Scientist: The target is a bacterial DnaJ domain-containing protein, possibly just one domain of it. Where does our antibody Fv sit?

Colleague: On a mostly helical surface that mixes positively charged side chains with hydrophobic patches. Every structure and outcome here is a computed prediction, with no laboratory measurement behind it.

Scientist: The target sequence is MDKFEMIDKARKILGLGEETNREEIKEKYRELMKKYHPDKTSDNQEYLEKAKNINWAYSVITSYCDEYKFSFSREDIERMNPELKLNRQFGDDWLLK

The starting design is VH: EVQLVESGGGLVKPGGSLRLSCAASGFTFSDYWMNWVRQAPGKGLEWVGRILHGSDDAPTDYAAPVKGRFTISRDDSKNTLYLQMNSLKSEDTAVYYCTTNDEVTDDDDLFYYWGQGTLVTVSS VL: QSVLTQPPSVSGAPGQRVTISCTGSSSDFGDLQKFYWYQQLPGTAPKLIIYGNYKRPSGVPDRFSASKSGPSASLAITGLQAEDEADYYCQSTDLEENLGLVFGTGTKVTVL

The predicted pose of the binder on its target:
């Protein structure tokens, strides 16, 4: 299983969309751990396996997030904040500053 | 500031029972997974168990040596964690710590805040 | 049942580097297993010094560092100081056996 397939599988196990944040990831993880805790069913083995898969998925996703390399280049900052590019190209008066 | 204060430790005979309490303050107790960790005199740290967040019927996990004998519970209205210990054995002699994570590390599987501990001695 | 094995003791002179190993059982989660490290000074509760394999909480000096390779983790203390004399524990999750957490066997660091 390549790295994309592993991350994609983990994302789906946690019920995450393709874009999310750390708070939503943790909230989904905690929700699933409560839902599939072995104490919530008489078939403890099935839910234990689901809870183990949820833990695996959380480890995959959080490791991806922790290792993510942020870029602070002008190009990347302006891509995420297009008003900065418009202000630089047309001056501060364009943005009514 | 976060505070965790354990109480209820003492001397108990084998086969007896004891209930520990941990009073919590300085954070939203109901949002946190809470843990018990113990340390026998002169020995290493041993995780005892945990209770997940939420009000009623919060799930619990236990280390094998205590499963079936110890019960963790919480009362979110009193910001208090409990450890009910039954069928106590000499190997349960330890300082018992209540512990939890913090908001900054944002990781339920670590122990950031610790109480001072309470000593439980199981002896004839 | 998972076991995290550490050497019982390591020692070093002031200013030197010491390392503490922490080895877990092999698992499907080997590369994804996360390790945490705690310092326990005599007569005190433990203190978290490393989380998420290598991250330091605020206030922990950068002379403490950690790394991992599969099921093995290592804590390094550089510029060893007298106040570093303490017991050190690794900790991880038991992703294979149950939903529990597990501490290492502990290592006493002695400053010569």

Numbering is sequential along each chain. HC and LC mark the antibody's heavy and light chains, and unmarked residues belong to the target. What does HC p.His53Asp/LC p.Gln33Arg do?

Colleague: Predicted affinity is higher, so both substitutions are kept. HC His53, in CDR-H2, lies against Arg30 and Lys34, with a backbone hydrogen bond to the lysine. Aspartate forms a salt bridge with Lys34, plausibly suiting this basic patch. LC Arg33 only grazes Ser63, where glutamine has no steady contact. CDR-L1 contacts also rearrange, so neither substitution earns sole credit.

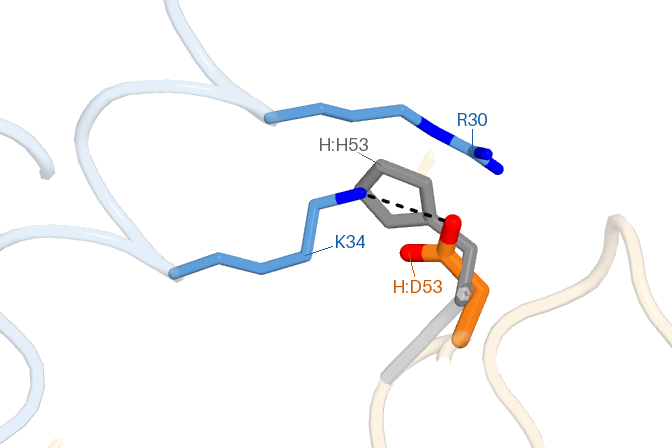
HC p.His53Asp beside Arg30 and Lys34, with the old side chain gray, the new one orange and target residues blue. The close-ups each come from a single predicted structure, whose polar contacts are dashed; a bond that most other predictions lack is treated as absent in the text.

Scientist: Each mutant builds on the best design so far and is compared with it. What about HC p.Asp53Phe?

Colleague: The modelled interface deteriorates sharply, and aspartate stays. Phenylalanine cannot form the salt bridge with Lys34, but no reliable pose emerges, so blaming lost charge or added bulk is inference.

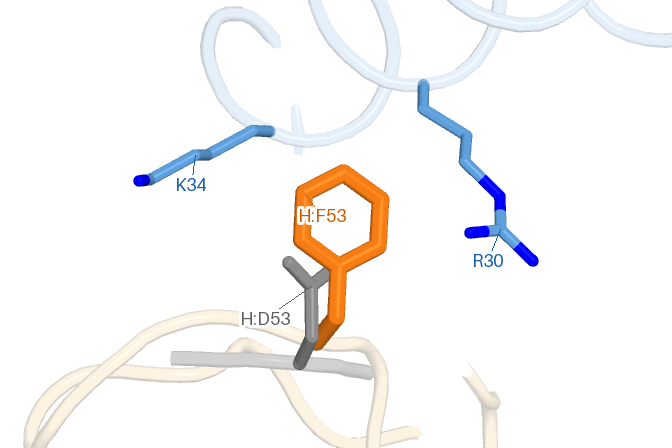
HC p.Asp53Phe with Arg30 and Lys34.

Scientist: And HC p.Asp109Phe, in CDR-H3?

Colleague: Predicted affinity is essentially unchanged, so it isn't adopted. Aspartate rests against Tyr58, and phenylalanine adds Ser59. Meanwhile HC Trp33 loses Arg30 and Met33 but gains Lys26, so gains and losses may cancel.

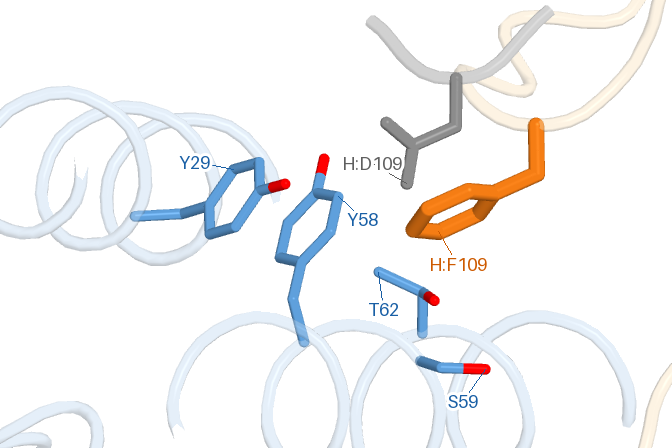
HC p.Asp109Phe with Tyr29, Tyr58, Ser59 and Thr62.

Scientist: What happens with LC p.Leu32Val?

Colleague: The modelled interface improves, and valine is carried forward. This CDR-L1 leucine touches Lys3, Ile7, Val60, Ser63 and Tyr64, whereas valine settles against Trp56, Ser59 and Val60. Some nearby polar contacts disappear, but a compact hydrophobic side chain may fit that helix face better.

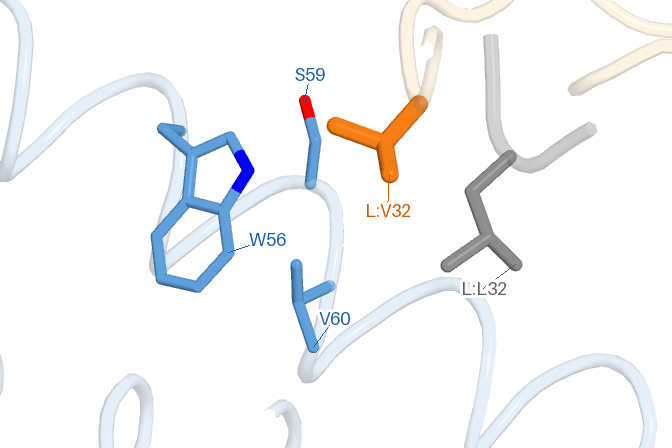
LC p.Leu32Val with Trp56, Ser59 and Val60, the old binder overlaid on the new pose.

Scientist: How does HC p.Asp31Asn/LC p.Asp28Thr/LC p.Phe29Tyr fare?

Colleague: Its predicted affinity is higher, making it the best design so far. HC Asn31 keeps the backbone hydrogen bond to Arg30, and neither residue at LC 28 makes steady contact here. LC Phe29 only brushes Trp56, while tyrosine lies against Trp56 and Lys52 and hydrogen-bonds to Asn53. That hydroxyl-bearing ring may help, but the substitutions arrive together.

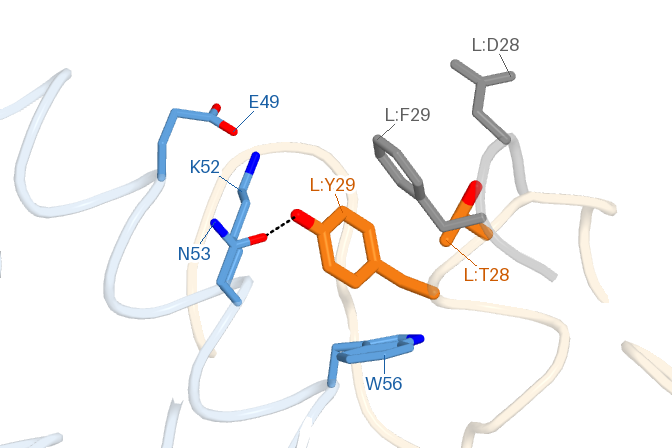
LC p.Phe29Tyr/LC p.Asp28Thr with Glu49, Lys52, Asn53 and Trp56, the old binder overlaid on the new pose.

Scientist: What about HC p.Tyr32Gln/LC p.Lys34Asn?

Colleague: Predicted affinity is lower, so both are dropped. HC 32 hardly reaches Arg30 either way. LC Lys34 hydrogen-bonds to Thr62 and Ser63 and pairs with Asp66, while the shorter, neutral asparagine keeps only Thr62. Losing that charge pair may matter, though CDR-H3 also loses bonds to Lys26.

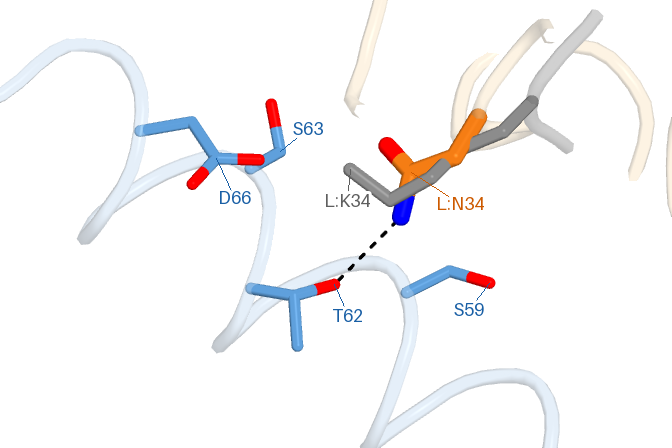
LC p.Lys34Asn with Ser59, Thr62, Ser63 and Asp66.

Scientist: And HC p.Tyr32Phe/LC p.Leu99Asp?

Colleague: Here the modelled interface deteriorates severely, and neither is kept. HC 32 remains marginal. LC Leu99, in CDR-L3, nestles against Pro38, Leu48, Ala51 and Lys52, whereas aspartate makes no lasting contact. Charge on this largely hydrophobic patch is the likelier problem.

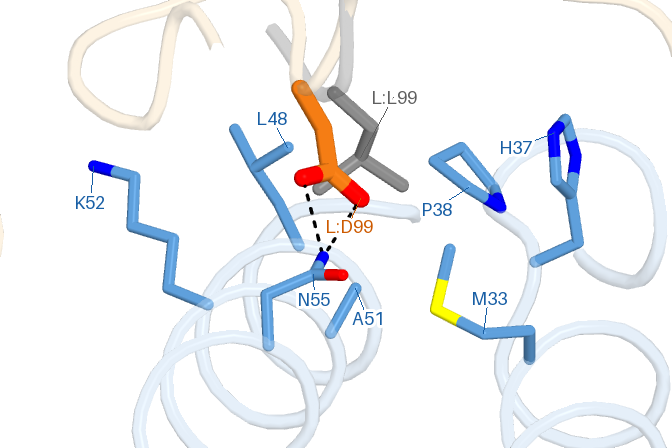
LC p.Leu99Asp with Met33, His37, Pro38, Leu48, Ala51, Lys52 and Asn55.

Scientist: What comes of HC p.Leu52Tyr/LC p.Leu95Thr?

Colleague: The modelled interface improves, and both join the best design so far. HC Leu52 scarcely reaches Lys34 and His37, but tyrosine packs against both, and HC Thr60 gains a backbone hydrogen bond to His37. The longer aromatic side chain probably fills a gap. LC 95 just skims Lys52 before and after, though its contribution isn't isolated.

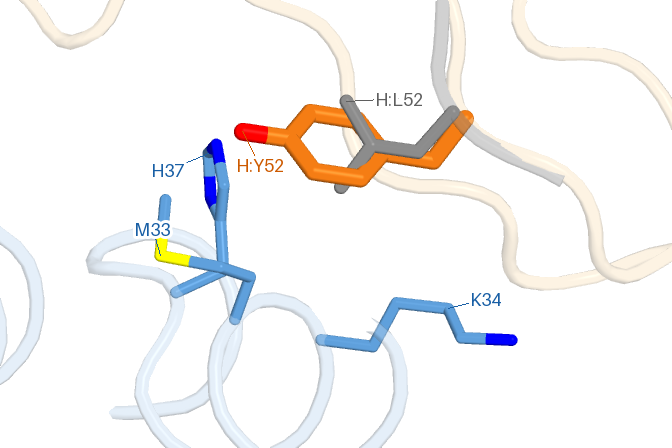
HC p.Leu52Tyr with Met33, Lys34 and His37.

Scientist: How about HC p.Asp107Ser/LC p.Leu99Arg?

Colleague: This mutant has lower predicted affinity and is set aside. HC 107 only grazes Lys26 in either form. LC Arg99 retains Met33, Pro38 and Ala51, adds His37 and hydrogen-bonds to the Met33 backbone, but loses Leu48. Several HC contacts also vanish. The patch seems to prefer leucine over either charge.

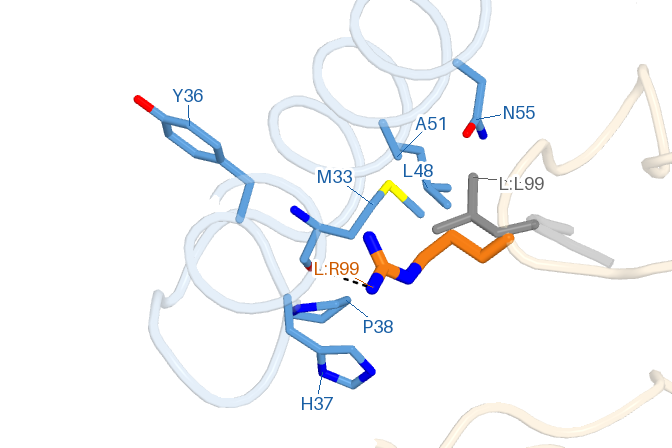
LC p.Leu99Arg with Met33, Tyr36, His37, Pro38, Leu48, Ala51 and Asn55.

Scientist: What does HC p.Asn31Leu/HC p.Trp33Pro do in CDR-H1?

Colleague: Predicted affinity is much lower, so neither stays. HC Trp33 spreads across Tyr29, Arg30 and Met33, while proline barely reaches Arg30. HC 31 also loses its backbone hydrogen bond to Arg30. Removing the broad ring probably costs packing, and proline may distort the loop.

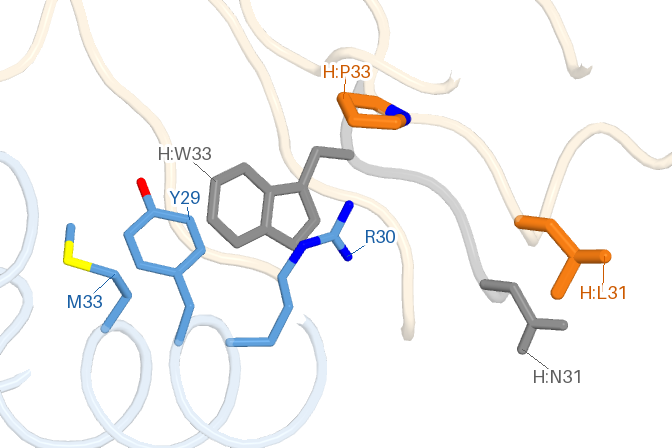
HC p.Trp33Pro/HC p.Asn31Leu with Tyr29, Arg30 and Met33.

Scientist: And HC p.Asp108Glu/LC p.Val32Gly?

Colleague: The modelled interface deteriorates, and both are discarded. HC Asp108 forms salt bridges with Lys26 and Arg30. The longer glutamate keeps only the Arg30 bridge, though it leans on Tyr29. Glycine, lacking a side chain, barely meets valine's partners Trp56, Ser59 and Val60. Either loss could be responsible.

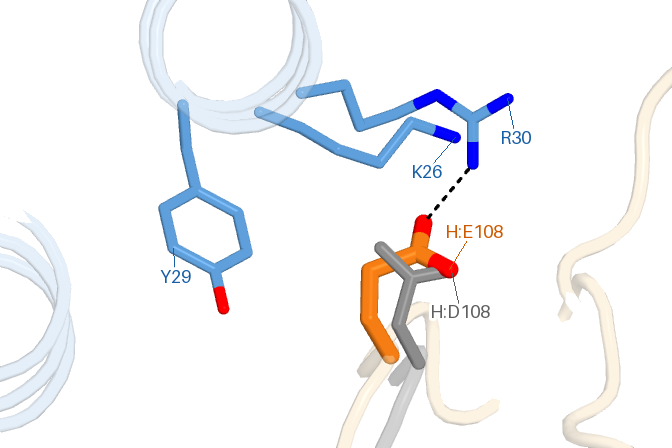
HC p.Asp108Glu with Lys26, Tyr29 and Arg30.

Scientist: What about HC p.Asp57Glu/LC p.Tyr29Ala?

Colleague: Predicted affinity holds about level, and the best design so far stands. HC 57 keeps its backbone hydrogen bond to Lys40 but loses the salt bridge. LC Tyr29 now lies against Asn55 and Trp56, while alanine only brushes Trp56. The contacts don't explain this tolerance, which cautions against crediting that tyrosine for the earlier gain.

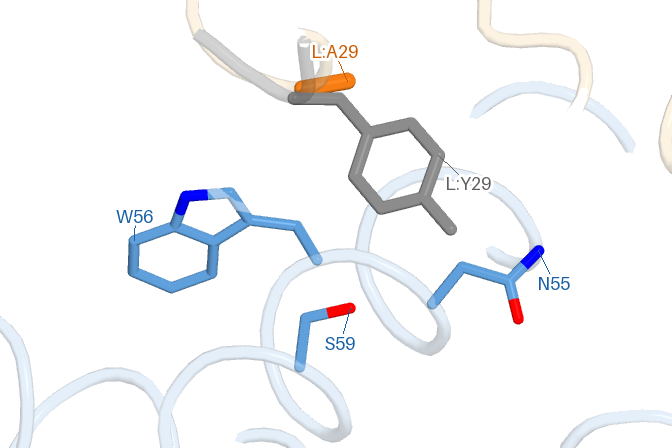
LC p.Tyr29Ala with Asn55, Trp56 and Ser59.

Scientist: How does HC p.Tyr52Asp/HC p.Asp53Trp/HC p.Asp57Tyr turn out?

Colleague: Far lower predicted affinity rules it out. HC 52 exchanges packing against Lys34 and His37 for a salt bridge with Arg30. HC Asp53, by now paired with both Arg30 and Lys34, gives way to a tryptophan that touches them without balancing their charge. HC 57 loses its bonds to Lys40 and merely skims Asp39. The placement of acids and rings appears to matter.

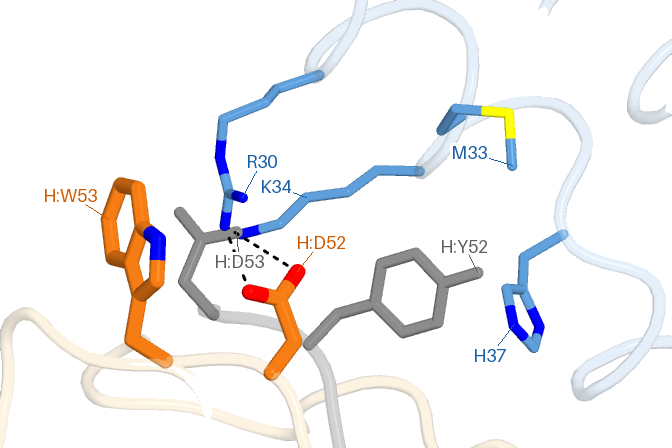
HC p.Asp53Trp/HC p.Tyr52Asp with Arg30, Met33, Lys34 and His37.

Scientist: And LC p.Arg33Tyr?

Colleague: The modelled interface is comparable, so arginine remains. It hardly touches Ser59, while tyrosine rests on Asn55. The added contact brings no evident benefit, suggesting a permissive position.

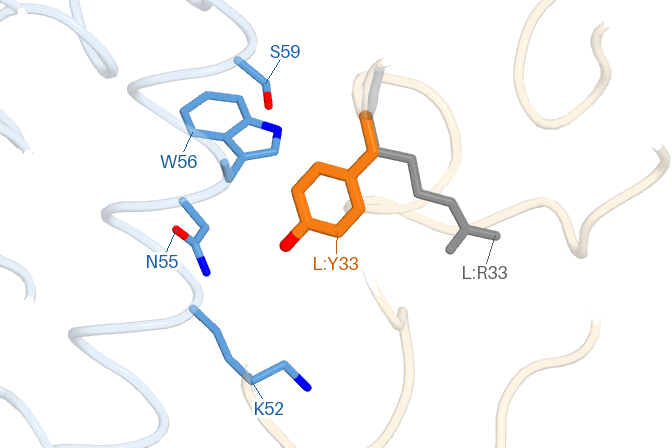
LC p.Arg33Tyr with Lys52, Asn55, Trp56 and Ser59.

Scientist: What happens with HC p.Asp53Asn/LC p.Tyr54Thr?

Colleague: Predicted affinity is lower, and neither is retained. Asparagine resembles aspartate in size, but replaces the Arg30 and Lys34 salt bridges with a hydrogen bond to Lys34. That points to charge, although LC 54, in CDR-L2, also loses its hydrogen bond to the Asp66 backbone.

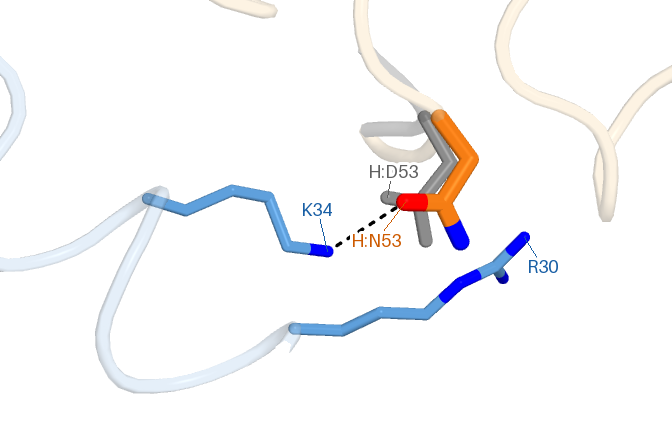
HC p.Asp53Asn with Arg30 and Lys34.

Scientist: Which design is best overall?

Colleague: The one carrying HC p.Asp31Asn/p.Leu52Tyr/p.His53Asp and LC p.Asp28Thr/p.Phe29Tyr/p.Leu32Val/p.Gln33Arg/p.Leu95Thr. Its interface is confidently modelled, and its predicted affinity is much higher than the starting design's.

Its sequence is VH: EVQLVESGGGLVKPGGSLRLSCAASGFTFSNYWMNWVRQAPGKGLEWVGRIYDGSDDAPTDYAAPVKGRFTISRDDSKNTLYLQMNSLKSEDTAVYYCTTNDEVTDDDDLFYYWGQGTLVTVSS VL: QSVLTQPPSVSGAPGQRVTISCTGSSSTYGDVRKFYWYQQLPGTAPKLIIYGNYKRPSGVPDRFSASKSGPSASLAITGLQAEDEADYYCQSTDTEENLGLVFGTGTKVTVL

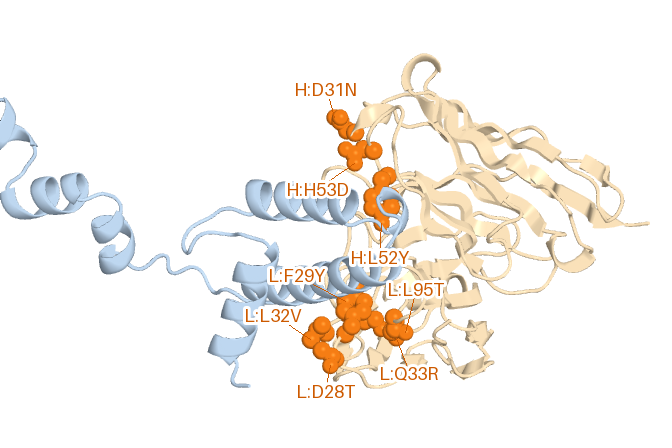
The final complex, with the target pale blue, the binder pale orange and side chains differing from the start as orange spheres.

Scientist: So what does this target want from a binder?

Colleague: The predictions favor acids facing its basic residues: HC Asp53 at Arg30 and Lys34, and HC Asp106 and Asp108 around Lys26 and Arg30. Alongside them go broad rings, HC Trp33 over Tyr29 and Met33, and HC Tyr52 against Lys34 and His37. They also favor compact LC Val32 beside Trp56 and Val60, hydrophobic LC Leu99 against Pro38, Leu48 and Ala51, and positive LC side chains near Asp66. LC 29, LC 33 and HC 109 look more forgiving.

Many of these preferences rest on combined substitutions. With that caveat, the predictions argue against bulky or neutral replacements for HC Asp53, charge at LC 99, proline at HC 33 and glycine at LC 32.